The target is the bacterial small ribosomal subunit protein uS17, which binds 16S ribosomal RNA.

Target sequence: MSNKKNKQSLIGKVVSAKMQNTVSVEVVRVIAHSVYKKRIKKHKKFLSHVSEVSPKIGDVVRITSTKPISKNKRWRVSEILQESNNLG

Starting design, a 72-residue minibinder: HISPARLALFVEHADRLIAISRRKYVIEEALPGMAEEDARYRRLSAMSDRVYNFMKRNGLDHLLPYDDEPDQ

A model of the two together, with the target as the first chain:
């Protein structure tokens, strides 16, 4: 079920899965910078809680905002959208 | 709500944006406060804008997070 109320979802790629119940997901973000109407595209890693699925490094996942588990963990992996081995 | 074809297109272009961002970050670290004057950095910014504009034309930009934070 989509998380549509005050929740935000992002699509990114798992780049680290070394921690228990937590993965690091790399996402490109669009940031409004001081340049007139310019948008800067920057990458960022999001610590995301894992409970419902077991993503691996390289998987494309959806992460969804959640009530803060901690200052650095406000996201959870809601879905694996593409497994890393589909490149074949 | 996203089709496999549209997801693949999104991932391809998001990966390009990330790759460009990594290259720009290297220049930022090498030229603190001066990166925006670098010709390579400007070319990378233009490439990033073109990738982003393609994503906008194809309705893929709504999958990207938007923030107002200043760039560091």
């Amino acid at each position: 079920m989509s998380n549509k109320k005050n929740k935000q979802s992002l699509i990114g790629k798992v780049v680290s899965a070394k921690m228990q119940n937590t993965v690091s997901v790399e996402v490109v973000r669009v940031i409004a910078h001081s340049v007139y109407k310019k948008r800067i595209k920057k990458h960022k890693k999001f610590l995301s809680h894992v409970s419902e699925v077991s993503p691996k490094i390289g998987d494309v996942v959806r992460i969804t905002s959640t009530k803060p588990i901690s200052k650095n963990k406000r996201w959870r992996v809601s879905e694996i959208l593409q497994e890393s081995n589909n490149l074949g | 709500h996203i089709s496999p074809a549209r997801l693949a297109l999104f991932v391809e272009h998001a990966d390009r944006l990330i790759a460009i961002s990594r290259r720009k970050y290297v220049i930022e670290e090498a030229l603190p406060g001066m990166a925006e004057e670098d010709a390579r950095y400007r070319r990378l910014s233009a490439m990033s804008d073109r990738v982003y504009n393609f994503m906008k034309r194809n309705g893929l930009d709504h999958l990207l997070p938007y923030d107002d934070e200043p760039d560091q």

The site lies almost entirely on the target's strands, where hydrophobic residues such as I11, V28, V30 and V60 sit among the charged K13, E26, R29, R39 and K41. The binder meets it with helix 1, part of helix 2 and a C-terminal loop that makes backbone hydrogen bonds to target V30 and A32. Every structure and binding outcome here is a prediction from a computed model, not a measurement. Each step mutates the best design so far, called the parent.

Step 1 is L64F, in the C-terminal loop. Predicted binding after this mutation is weaker. In the parent, L64 rests against target V30, whereas the variant cannot be placed on the target with confidence. Phenylalanine is still hydrophobic, so the trouble may be the fit of a broad, rigid ring beside the loop's backbone pairing. The parent stays.

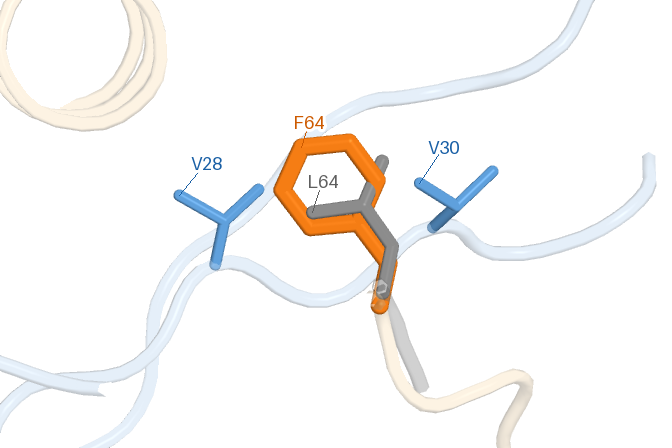
Binder mutation L64F beside target V28 and V30, with the old side chain in gray, the new one in orange and target residues in blue. These views use one predicted model apiece and draw its polar contacts as dashes; only those that persist from model to model count as bonds in the text.

Step 2 is R22D/D49L, one mutation in each helix. Here the call is that predicted binding is far down. Binder R22 forms a salt bridge with target E26, and binder D49 forms another with target K41. The first mutation sets an acid opposite an acid and the second removes the lysine's charged partner. No reliable complex emerges, and either loss could be responsible. Both mutations are dropped.

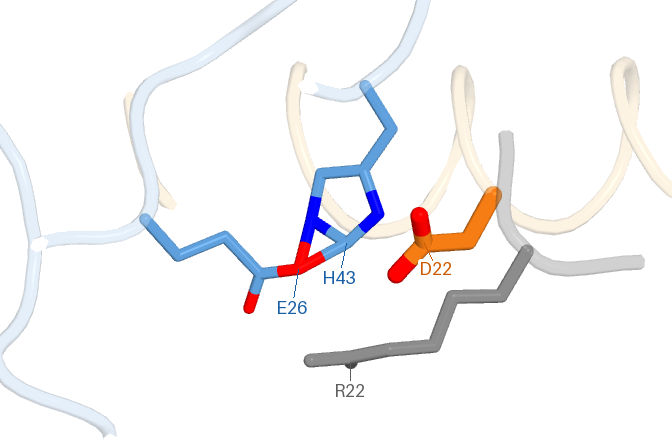
Binder mutation R22D with target E26 and H43.

Step 3, variant L17Y in helix 1, gives a large loss of predicted affinity. The parent's leucine lies against target V28 and K41, in the middle of the site. With tyrosine the binding mode is uncertain, which suggests that this space suits a compact aliphatic side chain better than a long ring with a polar tip. L17 is kept.

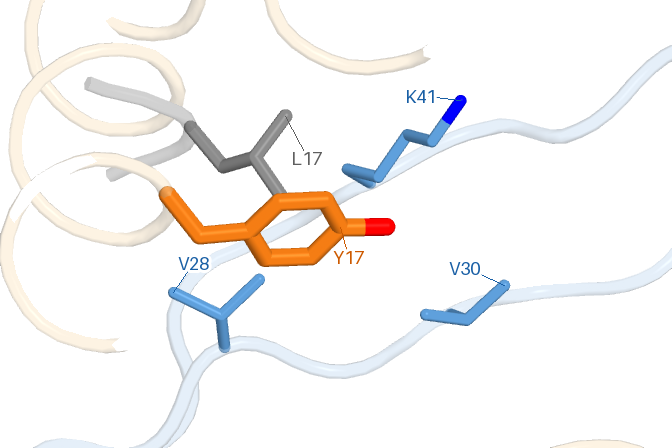
Binder mutation L17Y with target V28, V30 and K41.

Step 4 combines helix 2 and the loop in S48Y/D67E, which is predicted to make the binder bind far worse. Binder S48 only grazes target K41, while binder D67 pairs with target R29 and makes backbone hydrogen bonds to target V30 and A32. The variant has no dependable placement. Glutamate keeps the charge but carries it farther out, and tyrosine adds considerable bulk. Either could upset the fit, and neither goes forward.

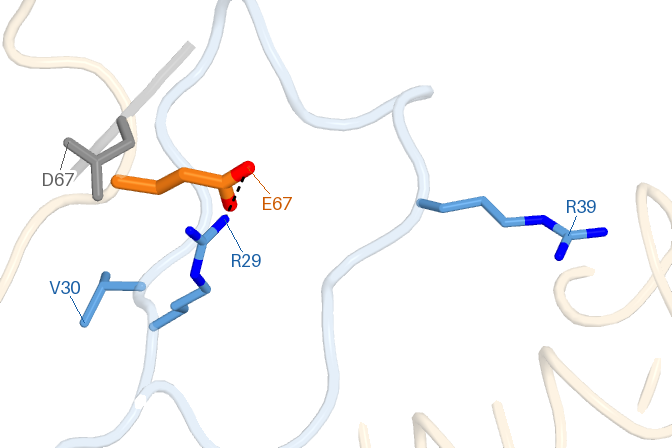
Binder mutation D67E with target R29, V30 and R39.

Step 5 is L17Y/R22K, both in helix 1. Modelled binding to the target is greatly reduced. The parent's contacts from L17 to target V28 and K41, and from R22 to target E26, give way to an unresolved arrangement. Lysine could in principle preserve the salt bridge, but L17Y already does comparable damage alone, so this step says little about R22K. The parent is unchanged.

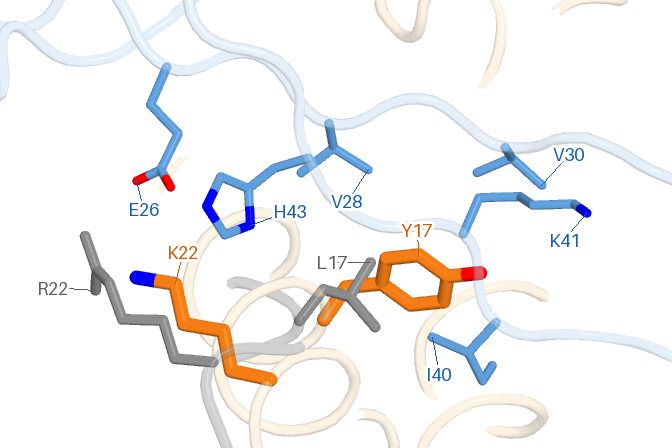
Binder mutations L17Y/R22K with target E26, V28, V30, I40, K41 and H43.

Step 6 is S48Q, in helix 2. With it included, the binder is expected to underperform the parent. Serine makes only glancing contact with target K41, yet replacing it with glutamine leaves no trustworthy model of the complex. A position that contributes little contact may still need to be small, perhaps to leave room for that lysine. Serine stays.

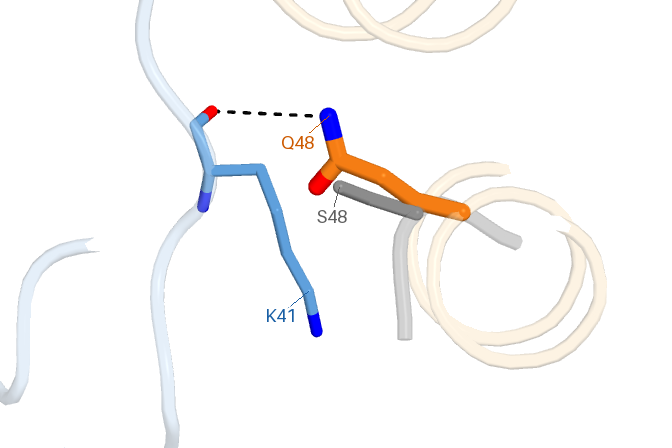
Binder mutation S48Q with target K41.

Step 7 is A14T, in helix 1. Predicted binding after this mutation is stronger. Alanine hardly reaches target V28, while threonine packs against it, plausibly filling a small gap between helix and strand. Binder Y52 loses its contact with target V30, but the balance is favorable. The A14T design becomes the parent.

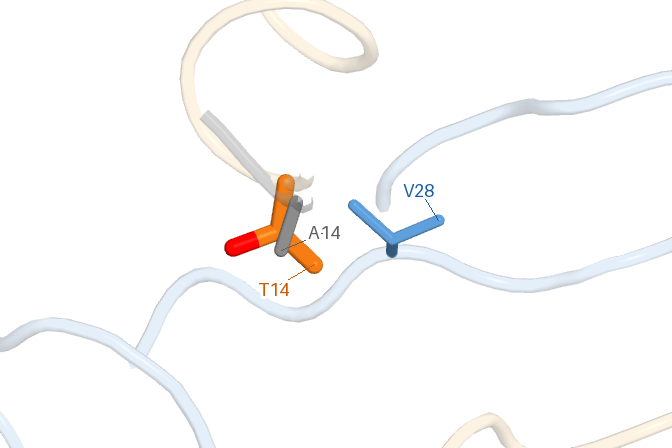
Binder mutation A14T with target V28.

Step 8 is V11L/L63S, in helix 1 and the loop. The call for this pair is that computed binding is sharply down. Binder V11 sits against target V60, and binder L63 brushes target I11. The variant finds no convincing position on the target. The longer leucine may crowd the helix contact, or serine may remove hydrophobic support from the loop, but the two effects cannot be separated. Both mutations are discarded.

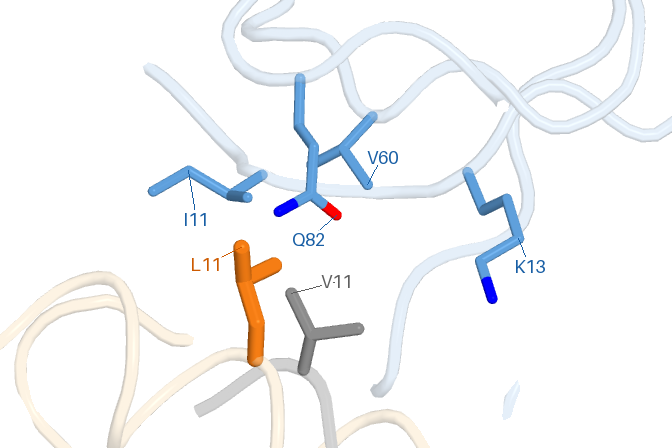
Binder mutation V11L with target I11, K13, V60 and Q82.

Step 9, variant L7I/Y66G in helix 1 and the loop, gives a loss of predicted affinity. Isoleucine keeps the leucine's contact with target L81 and adds target Q82. Glycine gives up the tyrosine's packing against target V30 and R39, retaining only a faint touch on V30. Next door, binder D67 loses its salt bridge to target R29 and its backbone hydrogen bond to target V30. New contacts from binder Y52 to target V30 and binder D71 to target F46 do not make up the difference. A loosened loop is a reasonable explanation, though Y66G is not tested alone. The parent stays.

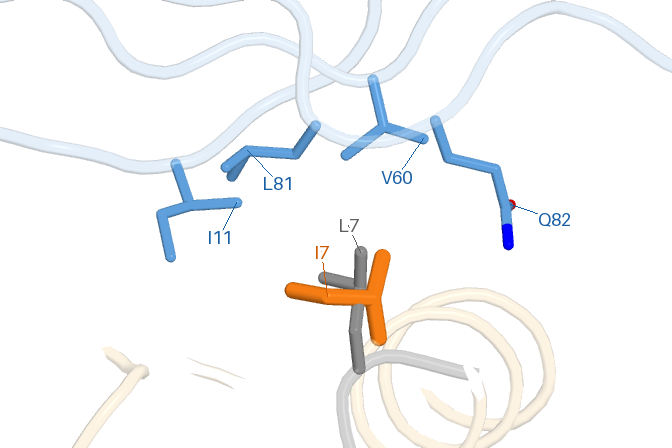
Binder mutation L7I with target I11, V60, L81 and Q82.

Step 10 is Y66H, in the loop, and the binder is predicted to bind about as well as before. Histidine holds the contact with target V30 but not the one with target R39, and binder Y52 regains target V30. A smaller ring thus seems an adequate substitute here. With no clear gain, the parent keeps tyrosine.

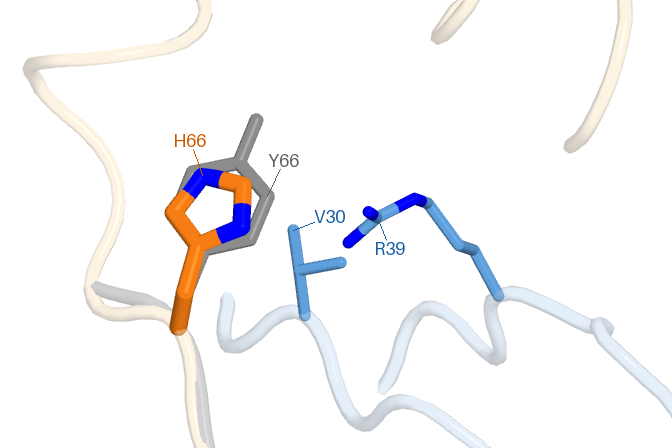
Binder mutation Y66H with target V30 and R39.

Step 11 is I18A, in helix 1. Modelled binding to the target is essentially unchanged. Isoleucine packs against target E26, V28 and H43, all of which alanine only skims. The contacts do not explain why this costs so little, and they show that a well-packed residue can be dispensable in the prediction. I18 remains in the parent.

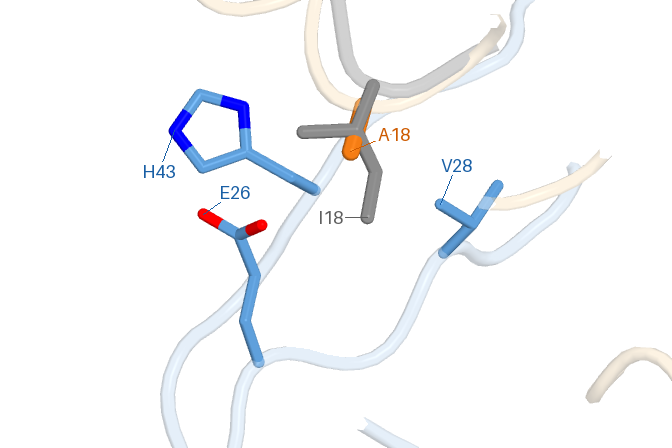
Binder mutation I18A with target E26, V28 and H43.

Step 12 is D49Y, in helix 2. A binder carrying it is expected to fall short of the parent. The aspartate's salt bridge with target K41 is replaced by a marginal contact from a neutral ring. This single mutation suggests that charge pairing is worth more here than added surface, and D49 is retained.

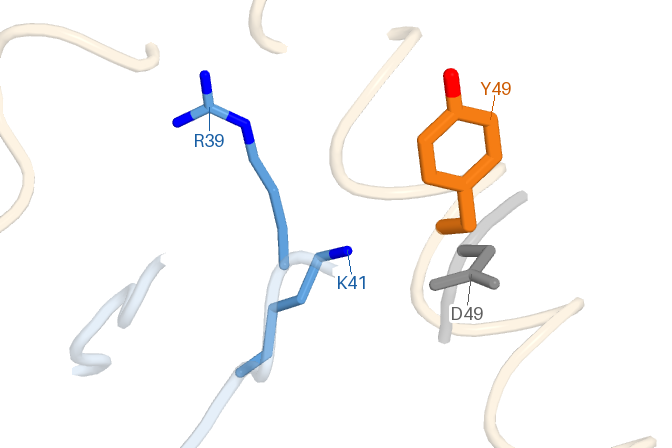
Binder mutation D49Y with target R39 and K41.

Step 13 is P65A, in the loop. Predicted binding after the change is stronger. Proline touches target L10, V27, V28 and R29, and of these alanine packs only against L10, while the backbone hydrogen bond with target V30 persists. Reduced packing does not account for a gain. However, alanine has the backbone NH that proline lacks and adopts an extended strand shape more readily, so it may pair better with the target's strand. P65A joins A14T in the parent.

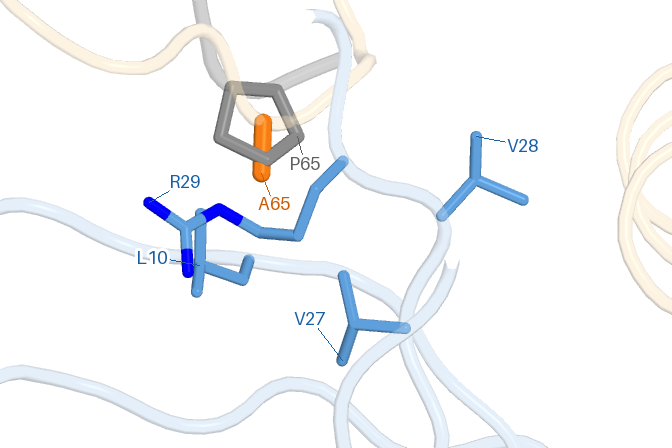
Binder mutation P65A with target L10, V27, V28 and R29.

Step 14 is S48E, in helix 2. Here the call is that predicted binding is far down. Where serine scarcely meets target K41, glutamate packs against it, forms a salt bridge and hydrogen bonds to its backbone. Binder E28 also gains a salt bridge with target K42, while binder S21 loses its packing on that residue. These mostly favorable-looking contacts do not explain so large a drop, although the cost of confining a larger, charged group may contribute. The mutation is dropped.

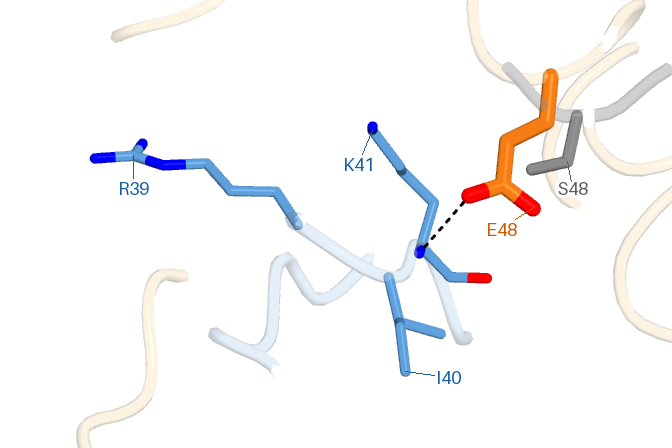
Binder mutation S48E with target R39, I40 and K41.

Step 15, variant L7M/T14R in helix 1, gives a gain in predicted affinity. Methionine lies against target L81 as leucine does. Arginine preserves the threonine's packing on target V28 and adds both a salt bridge to target E26 and a hydrogen bond to its backbone. An aliphatic stem with a charged tip suits a valine next to an acid, which makes R14 the likelier source of the gain, though it is not isolated from L7M. Both enter the parent.

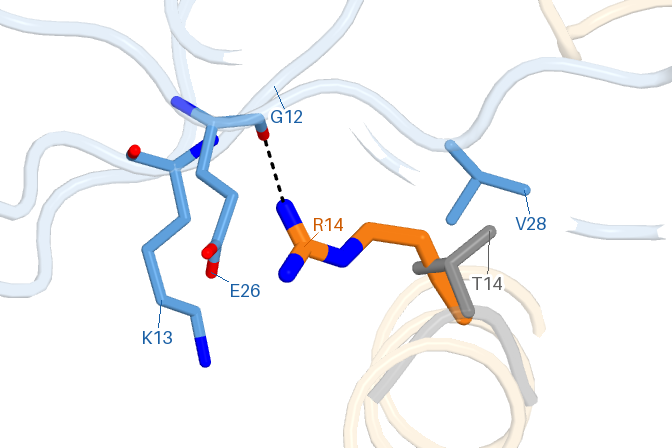
Binder mutation T14R with target G12, K13, E26 and V28.

Step 16 is M7S/Y66I, in helix 1 and the loop, and it is predicted to make the binder bind much worse. Serine loses the methionine's packing on target L81 and just reaches target Q82. Isoleucine only brushes target V30 and R39, which the tyrosine ring covers. Binder D67 gains packing against target R29, but thinning two separate patches probably outweighs that. The share of each mutation is unknown, and neither is kept.

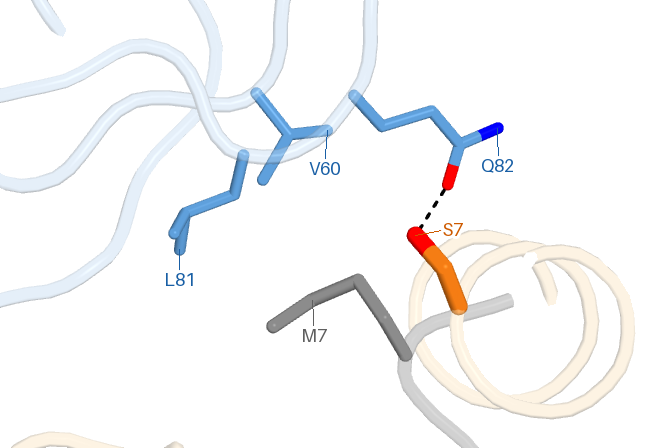
Binder mutation M7S with target V60, L81 and Q82.

Step 17 is Y52Q, in helix 2. Computed binding to the target is greatly reduced. In this parent, Y52 spans target V30, R39 and K41, and the glutamine variant yields no reliable bound structure. The ring probably offers a flat surface for the valine and the stems of the two basic residues, which a flexible amide cannot supply. Tyrosine stays.

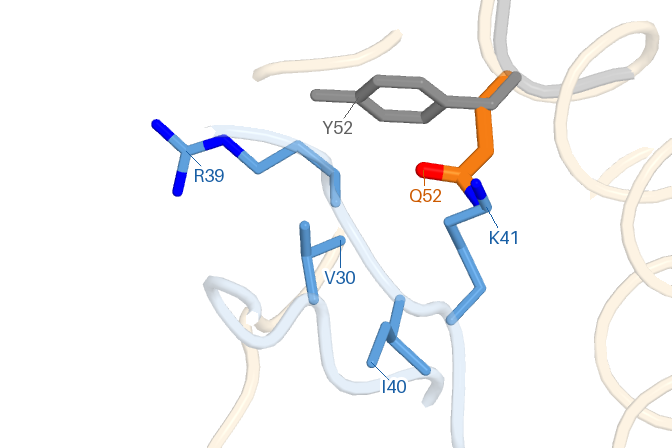
Binder mutation Y52Q, laid onto the parent's pose, with target V30, R39, I40 and K41.

The best design overall comes from step 15 and differs from the start by L7M/A14R/P65A. Its predicted binding is far better than that of the starting design, and its interface is modelled with confidence.

Final design: HISPARMALFVEHRDRLIAISRRKYVIEEALPGMAEEDARYRRLSAMSDRVYNFMKRNGLDHLLAYDDEPDQ

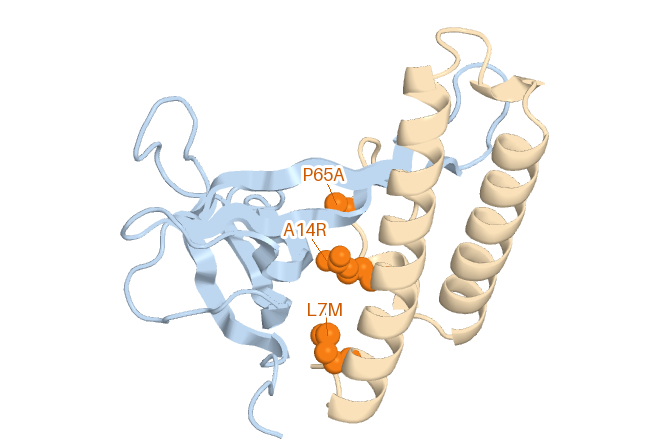
The whole final complex, with the target in pale blue, the binder in pale orange and the changed binder side chains M7, R14 and A65 as orange spheres.

The predictions favor a binder that covers this target's hydrophobic strand residues and pairs with the charges around them. On helix 1, nonpolar M7, F10, V11 and L17 meet target L81, I11, V60 and V28, respectively. Binder position 14 benefits from reaching target V28, and arginine there also joins binder R22 in pairing with target E26. Binder D15 pairs with target K13, and binder S21 hydrogen bonds to target H43. On helix 2, the preference is for a small serine at 48, an acid at 49 facing target K41 and an aromatic ring at 52.

In the loop, the predictions favor alanine over proline at 65, where the final binder makes backbone hydrogen bonds with target V28 and V30. They also favor leucine at 64 and a ring at 66, either tyrosine or histidine, while binder D67 and D68 pair with target R29 and R39 in the final model. Binder position 18 tolerates alanine. The mutations to avoid are larger side chains at 48, tyrosine at 17 or 49, phenylalanine at 64 and glutamine at 52. Reversing the charge at 22, shrinking 7 and removing the ring at 66 also look unfavorable, as do V11L, L63S and D67E, though that evidence comes only from paired mutations.